# Side-chain changes in a minibinder against a PemK/MazF family toxin

The target was a type II toxin-antitoxin system PemK/MazF family toxin.

Target sequence: MMKDGTTANQREIVLVPFPFSDLSTQKKRPALIISNNEFNKHSEDVICCMITSNPQVQESCVKITQKDLESGKLFYDSKIKPSRLFILNKRIIDKHLGFLSKEKSLLVQEEIKKLIFVD

Starting binder sequence: MTRDELFERFRKLFKKLQDRLLEQGIDSDEVEDLITNAAVKVQFPEEADEETIKYVEKLMELLSEEDREEFEELKRKFAQ

Here is the predicted structure of the unmutated complex.
């Protein structure tokens, strides 16, 4: 059987087990793939930002609504947490929910740059 | 009803559910887990097992009867 069915693209919103280190969990969370597609093509892993619907998050977040999706649907308003980066093995991606617009993806990139800027 | 209108009405119902859970004093991280799991089952109904279906139905008991009836109507339209 030809195995090349797992794809993961920059700006894609995916559903992943959460916490991802506990594969027995029934909990799922959306995550934004931020790693570029050259990296994604050649790695078993992708780099993601956490997405949350928690209205009480006080950290700097990039708000997303349905209008910010280039494709796909979310049933709830969400925030991207630029400070919550993690590496995810592509094979544990459960579902592919859609794509964040390029404009909002660039805002996420800018927030990450602010966090990792070398003084 | 368009797919966009269906999603918007689901979002309003899930927002009401979120507010009800927070009003009951449930921790906001737990509320996020509950809402996310319920939304996933609506979006991907072919993967629902009996335990998950009962879980979503129990959460919907927090809504008014009118809102529960709307939720069921939206589910039928979404499955088409």
């Amino acid at each position: 059987m030809m195995k090349d069915g797992t794809t993961a693209n920059q700006r894609e919103i995916v559903l992943v087990p959460f916490p991802f280190s506990d594969l027995s969990t029934q909990k799922k969370r959306p995550a934004l793939i931020i790693s570029n597609n050259e990296f994604n093509k050649h790695s078993e892993d992708v780099i993601c930002c956490m997405i949350t619907s928690n209205p009480q998050v006080q950290e700097s977040c990039v708000k997303i609504t349905q209008k910010d999706l280039e494709s796909g649907k979310l049933f709830y308003d969400s925030k991207i947490k630029p400070s919550r980066l993690f590496i995810l093995n592509k094979r544990i991606i459960d579902k592919h929910l859609g794509f964040l617009s390029k404009e909002k993806s660039l805002l996420v990139q800018e927030e990450i740059k602010k966090l990792i800027f070398v003084d | 009803m368009t797919r966009d209108e269906l999603f918007e009405r689901f979002r309003k119902l899930f927002k009401k559910l979120q507010d009800r859970l927070l009003e009951q004093g449930i921790d906001s991280d737990e509320v996020e887990d509950l809402i996310t799991n319920a939304a996933v089952k609506v979006q991907f109904p072919e993967e629902a097992d009996e335990e998950t279906i009962k879980y979503v139905e129990k959460l919907m008991e927090l809504l008014s009867e009118e809102d529960r009836e709307e939720f069921e109507e939206l589910k039928r339209k979404f499955a088409q």

All structures and outcomes described here were predicted by computation, and none was checked by experiment.

## 1. Phe7→Lys

The predicted interface for Phe7→Lys was worse than that of the starting design. In the binder's first helix, Phe7 had rested against target Lys73 and Phe75. The mutant could not be placed reliably, but a flexible, charged side chain was plausibly a poor substitute for a ring beside another ring.

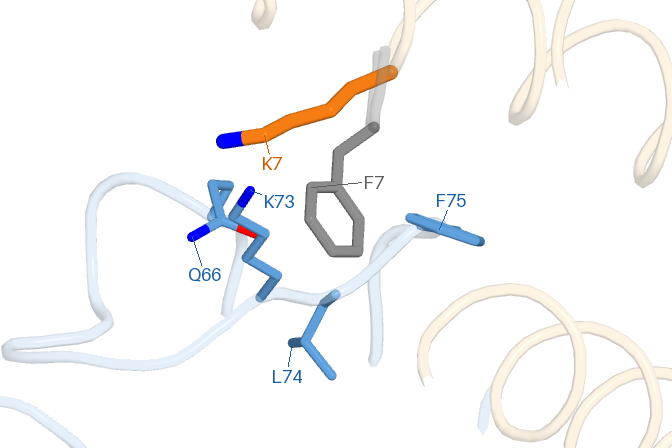
Binder Phe7→Lys, with the old side chain in gray, the new one in orange, and target Gln66, Lys73, Leu74 and Phe75 in blue. In every panel, a dashed line is a polar contact in that particular model; a bond that most other predictions lack is treated as absent in the text.

## 2. Arg11→His + Ile35→Thr + Glu47→Asn + Phe78→Leu

When Arg11→His + Ile35→Thr + Glu47→Asn + Phe78→Leu was introduced into the starting design, predicted binding weakened. Binder Arg11, Ile35 and Phe78 had helped cover target Phe75 and Tyr76, while binder Glu47 formed a salt bridge with target Lys95. Smaller side chains and lost charge could both have mattered, but without a dependable model of the complex no change could be singled out.

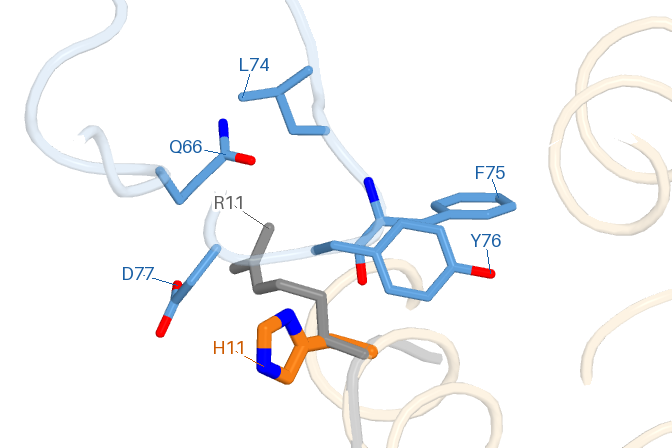
Binder Arg11→His with target Leu74, Phe75, Tyr76 and Asp77.

## 3. Ser28→Asp + Asp29→Gln + Val40→Met + Phe44→Leu

The Ser28→Asp + Asp29→Gln + Val40→Met + Phe44→Leu mutant was predicted to be a weaker binder than the starting design. Binder Ser28 and Asp29 had hydrogen-bonded to target Asn54, Val40 had met target Leu15, and Phe44 had lain against target Lys95 and Leu97. How the mutant sat on the target was uncertain, leaving the cause unresolved.

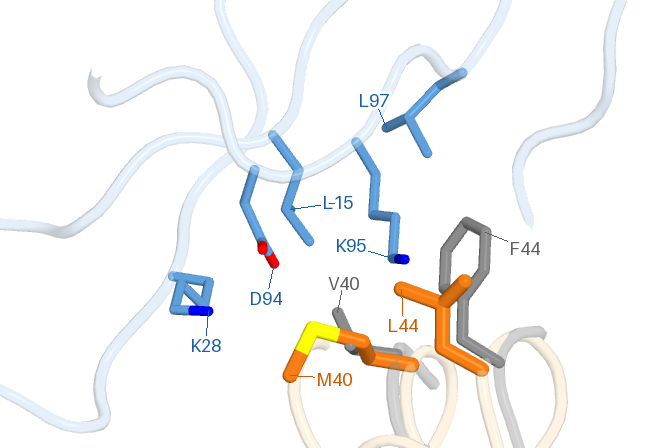
Binder Val40→Met + Phe44→Leu, overlaid on the earlier design's pose, with target Leu15, Lys95 and Leu97.

## 4. Glu51→Val

Modelling placed Glu51→Val far above the starting design, and it became the best design so far. In the binder's third helix, Glu51 had made no lasting contact, and valine only grazed target Gln26. Elsewhere, binder Phe7 gained packing against target Gln66 and Leu74, as did binder Leu22 against target Pro55. Binder Glu47 no longer sat near the like charge of target Asp94, although binder Gln43 lost a hydrogen bond to the backbone of target Lys73. The benefit may therefore have come indirectly, through the way the binder settled.

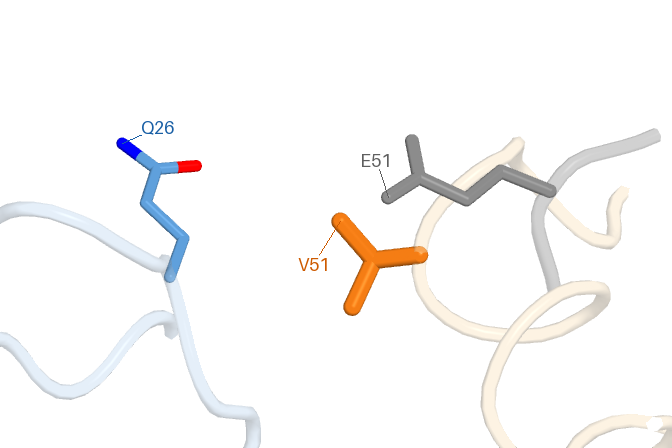
Binder Glu51→Val beside target Gln26, with the old binder overlaid on the new pose.

## 5. Ala39→Gln

The interface with Ala39→Gln was expected to be worse than that of the best design so far. At this position in the binder's second helix, both side chains lay against target Phe75 and Tyr76. Binder Asp29 lost its hydrogen bond to target Asn54, while binder Thr52 gained one to target Lys28. A larger, polar residue probably suited the aromatic surface less well than alanine's methyl group.

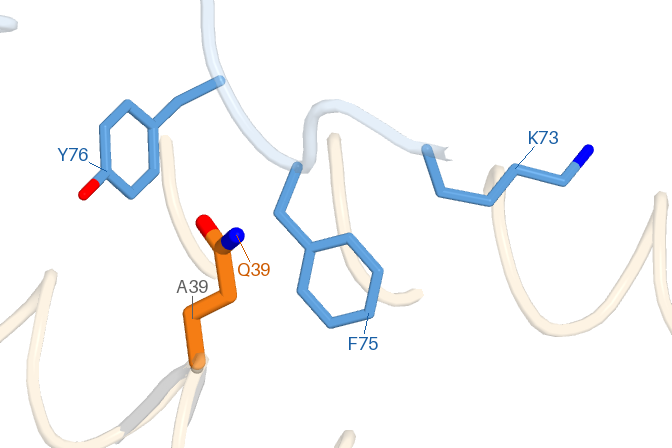
Binder Ala39→Gln with target Lys73, Phe75 and Tyr76.

## 6. Asp4→Glu

Introducing Asp4→Glu into the best design so far left predicted binding essentially unchanged, and the change was not kept. Either acid reached from the binder's first helix to form a salt bridge with target Lys73, suggesting that this pairing tolerated extra length.

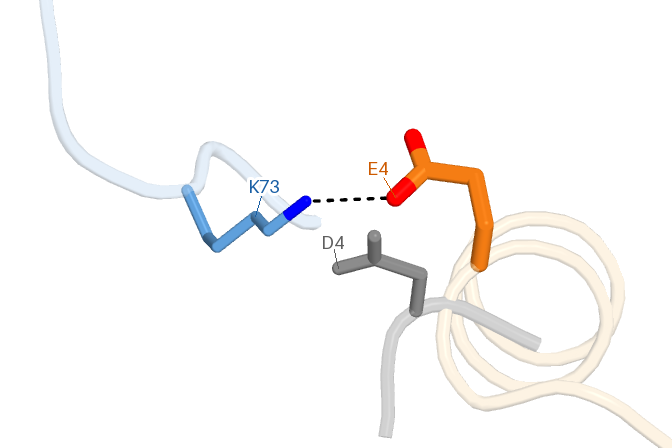
Binder Asp4→Glu with target Lys73.

## 7. Asp49→Glu

Set against the best design so far, the Asp49→Glu mutant was a far weaker binder in the predictions. Asp49, in a binder loop, had formed a salt bridge with target Lys28, whereas glutamate merely brushed target Gln26. Binder Ser28 also lost its hydrogen bond to target Gln56. The charge was the same, but one extra methylene apparently carried it away from its partner.

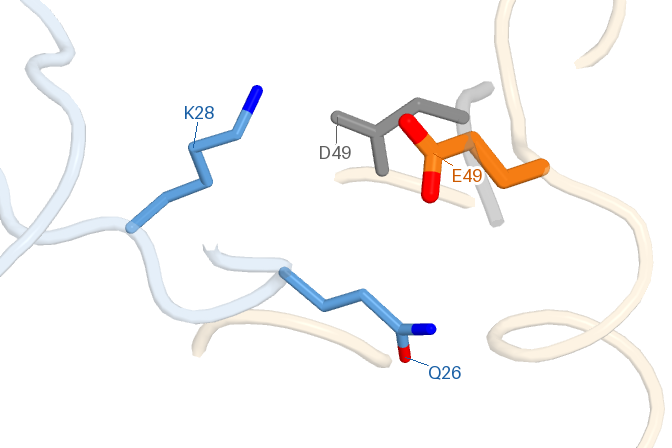
Binder Asp49→Glu with target Gln26 and Lys28.

## 8. Gln18→Trp

The calculations put Gln18→Trp level with the best design so far, so glutamine stayed. From the binder's first helix, Gln18 had hydrogen-bonded to the backbone of target Ser53. Tryptophan also bonded to Ser53 and spread over target Ser53, Asn54 and Pro55, while binder Asp29 lost its bond to Asn54. Covering more of this loop brought no evident advantage.

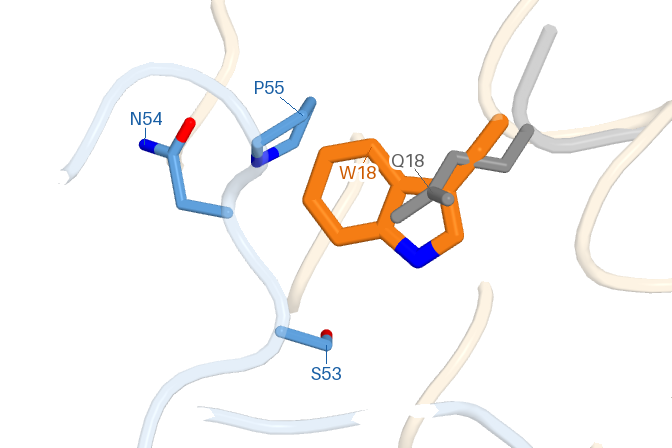
Binder Gln18→Trp with target Ser53, Asn54 and Pro55.

## 9. Phe7→Trp + Asp33→Asn + Ala39→Leu + Gln43→Ala

The modelled interface for Phe7→Trp + Asp33→Asn + Ala39→Leu + Gln43→Ala was far worse than that of the best design so far. On the binder, Trp7 lost contact with target Gln66 and Leu74, Asn33 gave up salt bridges to target Lys27 and Arg29, Leu39 no longer met target Tyr76, and Ala43 scarcely reached target Phe75. New hydrogen bonds elsewhere did not compensate. Disturbed packing around the target's aromatic pair was a plausible cause, though no change was isolated.

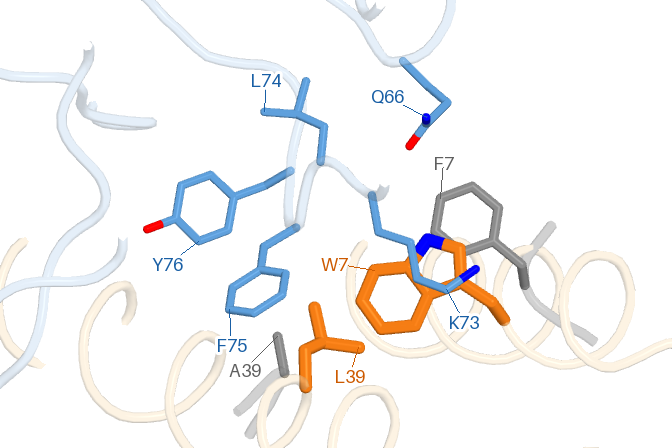
Binder Phe7→Trp + Ala39→Leu with target Gln66, Leu74, Phe75 and Tyr76.

## 10. Asp29→Gln

When Asp29→Gln was made in the best design so far, computed binding stayed about the same, and aspartate was retained. Asp29, in the binder's second helix, had hydrogen-bonded to target Asn54, while glutamine only skimmed target Arg29 and Asn54. That bond seemed dispensable, which made its loss an unlikely explanation for the Ala39→Gln result.

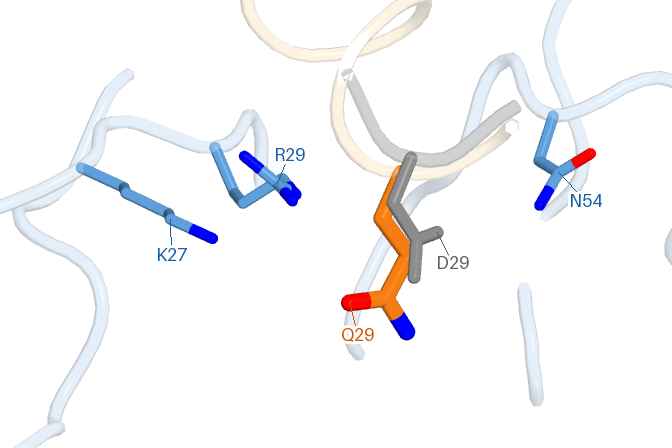
Binder Asp29→Gln with target Lys27, Arg29 and Asn54.

## 11. Phe7→Tyr + Phe10→Met + Glu47→Asp + Val51→Glu

The Phe7→Tyr + Phe10→Met + Glu47→Asp + Val51→Glu mutant was predicted to bind far more weakly than the best design so far. Binder Met10 still met target Phe75, but Tyr7 lost target Gln66 and Leu74. Binder Asp47 kept the salt bridge to target Lys95 but lay near the negative target Asp94. Binder Glu51 found no stable partner, and binder Asp49 lost its bridge to target Lys28. Undoing the earlier valine change probably contributed, although the effects could not be separated.

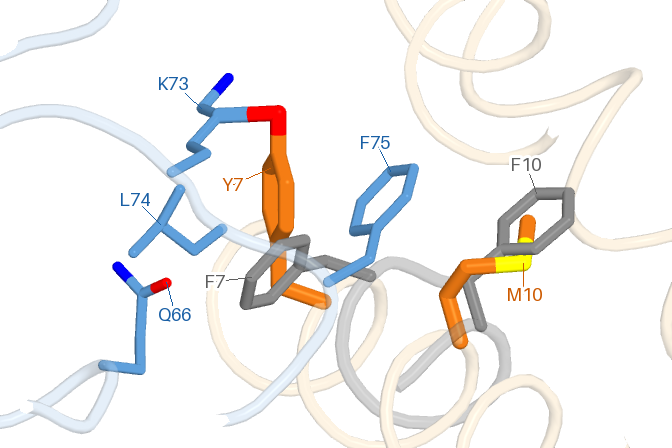
Binder Phe7→Tyr + Phe10→Met with target Gln66, Lys73, Leu74 and Phe75.

## 12. Phe7→Tyr

Modelled alone, Phe7→Tyr fell below the best design so far. Tyrosine stayed against target Lys73 and Phe75 but again lost target Gln66 and Leu74. Binder Gln43 regained its bond to the Lys73 backbone, and binder Ser28 lost its bond to target Gln56. Tryptophan had given up the same packing, suggesting that the site fitted phenylalanine better than larger, more polar rings.

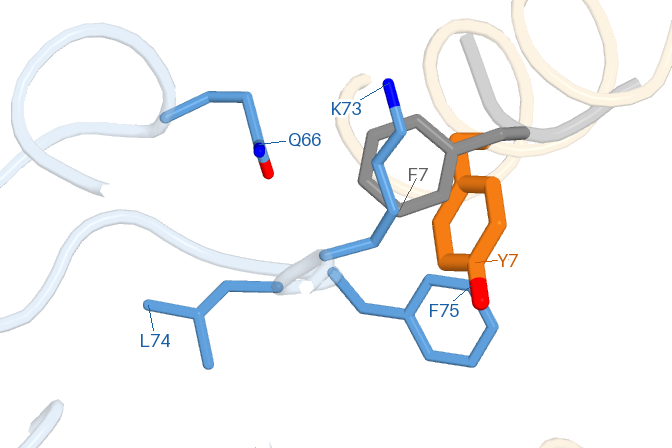
Binder Phe7→Tyr with target Gln66, Lys73, Leu74 and Phe75.

## 13. Gln18→Asp + Glu32→Pro + Asn37→Tyr + Phe44→Tyr

The predicted interface for Gln18→Asp + Glu32→Pro + Asn37→Tyr + Phe44→Tyr was much worse than that of the best design so far. No trustworthy bound arrangement emerged. Binder Glu32 had formed a salt bridge with target Arg29 and hydrogen bonds to target Thr52 and the Ser53 backbone. Proline could supply none of these and might have distorted the second helix, making it a reasonable suspect, although the other changes could also have hurt.

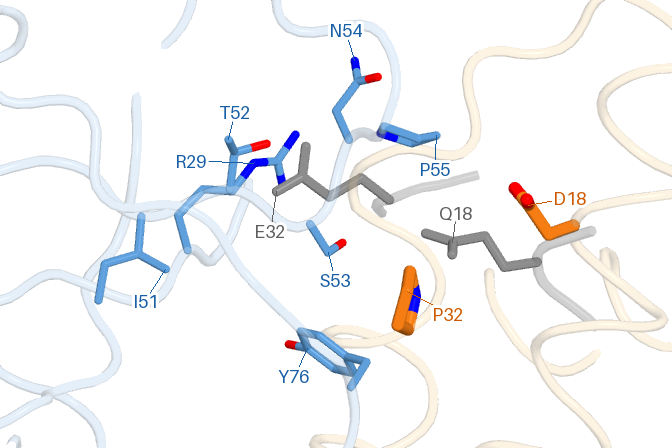
Binder Glu32→Pro + Gln18→Asp, overlaid on the earlier design's pose, with target Arg29, Thr52, Ser53 and Pro55.

## 14. Arg11→Pro

Putting Arg11→Pro into the best design so far weakened predicted binding. Binder Arg11 had hydrogen-bonded to the backbone of target Leu74, lain across target Phe75 and Tyr76, and paired with target Asp77. Proline kept only the Phe75 contact. Lacking a backbone amide hydrogen, it may also have strained the first helix.

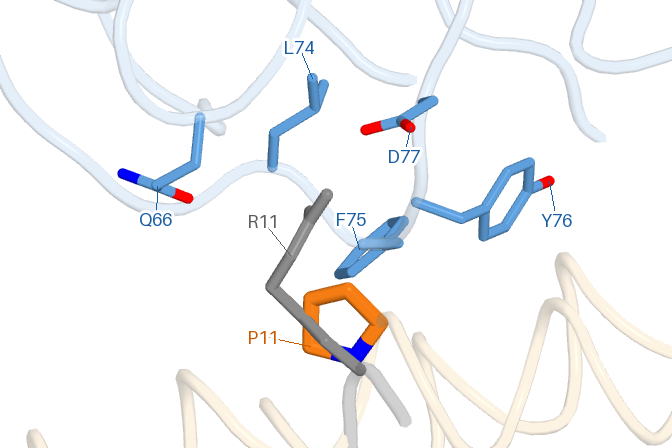
Binder Arg11→Pro with target Leu74, Phe75, Tyr76 and Asp77.

## 15. Asp33→Asn

The Asp33→Asn mutant was computed to bind about as well as the best design so far and was not carried forward. This residue in the binder's second helix lost its salt bridges to target Lys27 and Arg29, but still leaned on the lysine and now hydrogen-bonded to the arginine. Binder Asp29, one helical turn away, took over both bridges, which probably cushioned the loss.

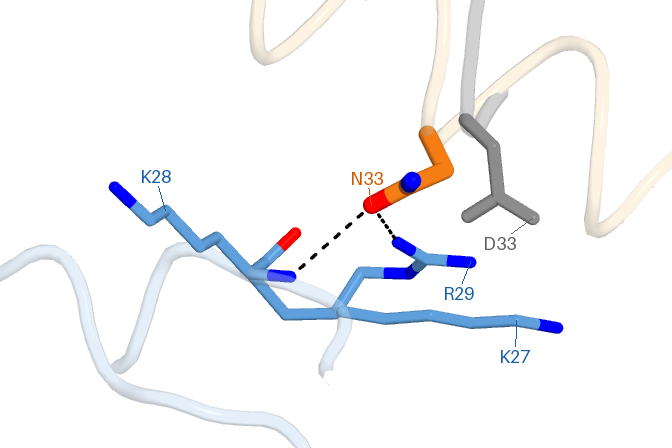
Binder Asp33→Asn with target Lys27, Lys28 and Arg29.

## 16. Glu47→Asp

The predictions placed Glu47→Asp above the best design so far, and the change was carried forward with Val51. Both acids, in a binder loop, rested against target Lys95 and formed a salt bridge with it, while binder Asp29 lost its bond to target Asn54. These contacts did not explain the gain, though a shorter side chain generally gives up less freedom on binding.

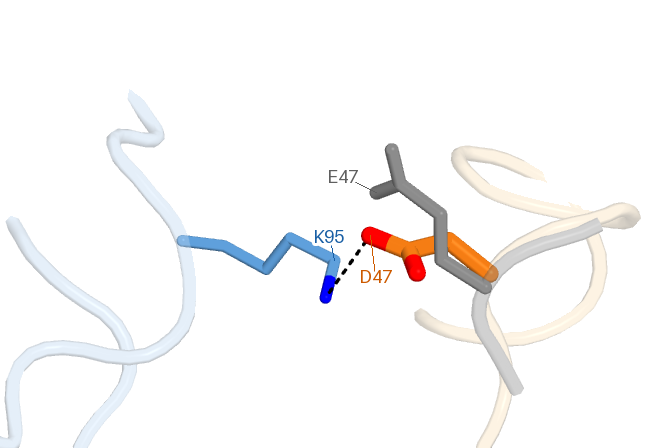
Binder Glu47→Asp with target Lys95.

## 17. Arg11→Asn

The computed interface for Arg11→Asn was worse than that of the best design so far. Asparagine still touched target Phe75, but the binder's hydrogen bond moved from the backbone of target Leu74 to that of Phe75. Arginine's contact with target Gln66 and salt bridge to target Asp77 disappeared. Asparagine may have been too short to reach Leu74.

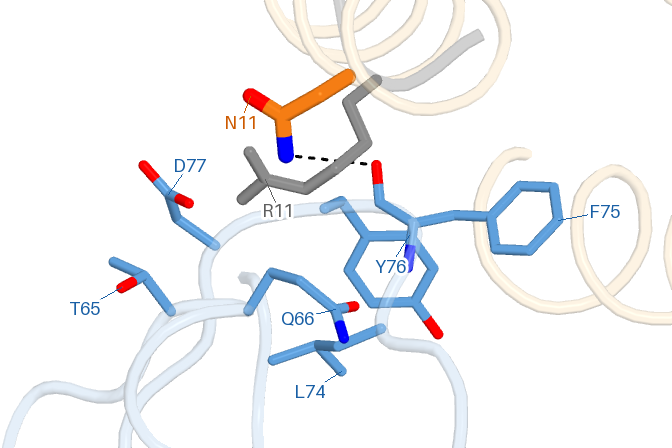
Binder Arg11→Asn with target Gln66, Leu74, Phe75 and Asp77.

## 18. Arg11→Gln + Thr36→Ile + Lys54→Arg + Phe78→Tyr

When Arg11→Gln + Thr36→Ile + Lys54→Arg + Phe78→Tyr was introduced into the best design so far, predicted binding improved, and all four changes were kept. Binder Gln11 lost target Gln66 and Asp77 but preserved the bond to the target Leu74 backbone and the contact with target Phe75. In the second helix, Ile36 traded threonine's hydrogen bond to target Tyr76 for packing against that ring and target Arg29. Binder Tyr78 stayed on Phe75, binder position 54 still had no steady partner, and binder Val40 lost touch with target Leu15. Isoleucine's nonpolar surface might have helped, but no mutant tested it alone.

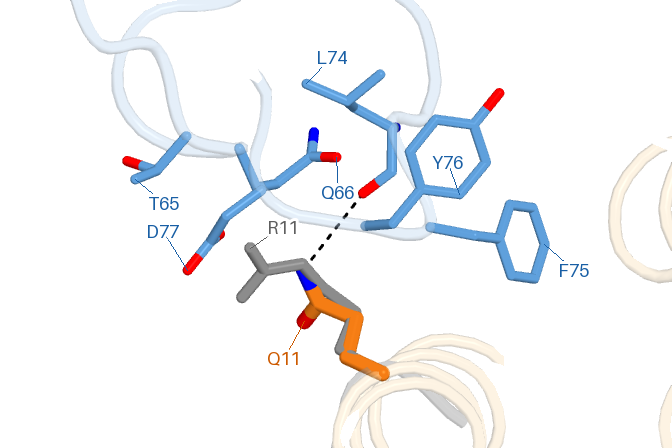
Binder Arg11→Gln with target Gln66, Leu74, Phe75 and Asp77.

## The final design and what this target wants

The best design overall carried Arg11→Gln + Thr36→Ile + Glu47→Asp + Glu51→Val + Lys54→Arg + Phe78→Tyr. It was predicted to bind far better than the starting design, and its interface was modelled with confidence.

Final binder sequence: MTRDELFERFQKLFKKLQDRLLEQGIDSDEVEDLIINAAVKVQFPEDADEVTIRYVEKLMELLSEEDREEFEELKRKYAQ

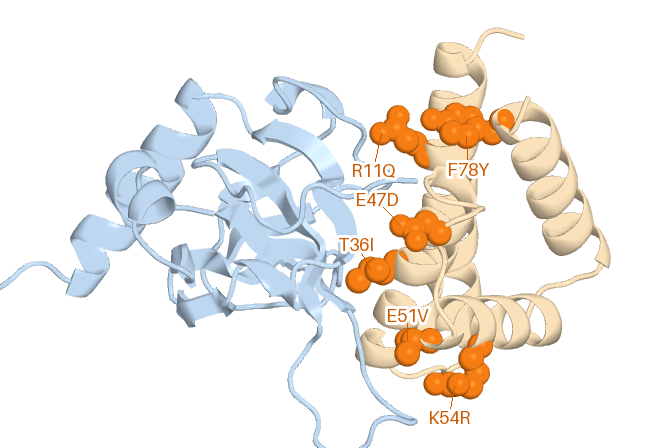
The whole final complex, with the target in pale blue, the binder in pale orange, and side chains that differ from the start as orange spheres.

The predictions favored a largely nonpolar cradle around target Phe75 and Tyr76, built from binder Phe7, Phe10, Phe14, Ile35, Ile36, Ala39, Val42 and Tyr78. Of the residues tried, phenylalanine did best at position 7 and small alanine at 39. Position 11 appeared to need a hydrogen-bond donor able to reach the backbone of target Leu74, as arginine and glutamine did.

Around this core, the favored designs set acids against the target's basic residues: binder Asp4 with target Lys73, Glu32 with Arg29, Asp33 with Lys27 and Arg29, Asp47 with Lys95, and Asp49 with Lys28. Aspartate was preferred to glutamate at binder loop positions 47 and 49, whereas position 4 accepted either, and 29 and 33 could each become an amide when changed alone. Valine in place of glutamate at binder position 51 gave the largest predicted gain despite little direct contact at first.

The predictions argued against proline in the contacting helices, charged or larger residues at binder position 7, extra bulk at 39, a short side chain at 11, and glutamate at 49 or 51.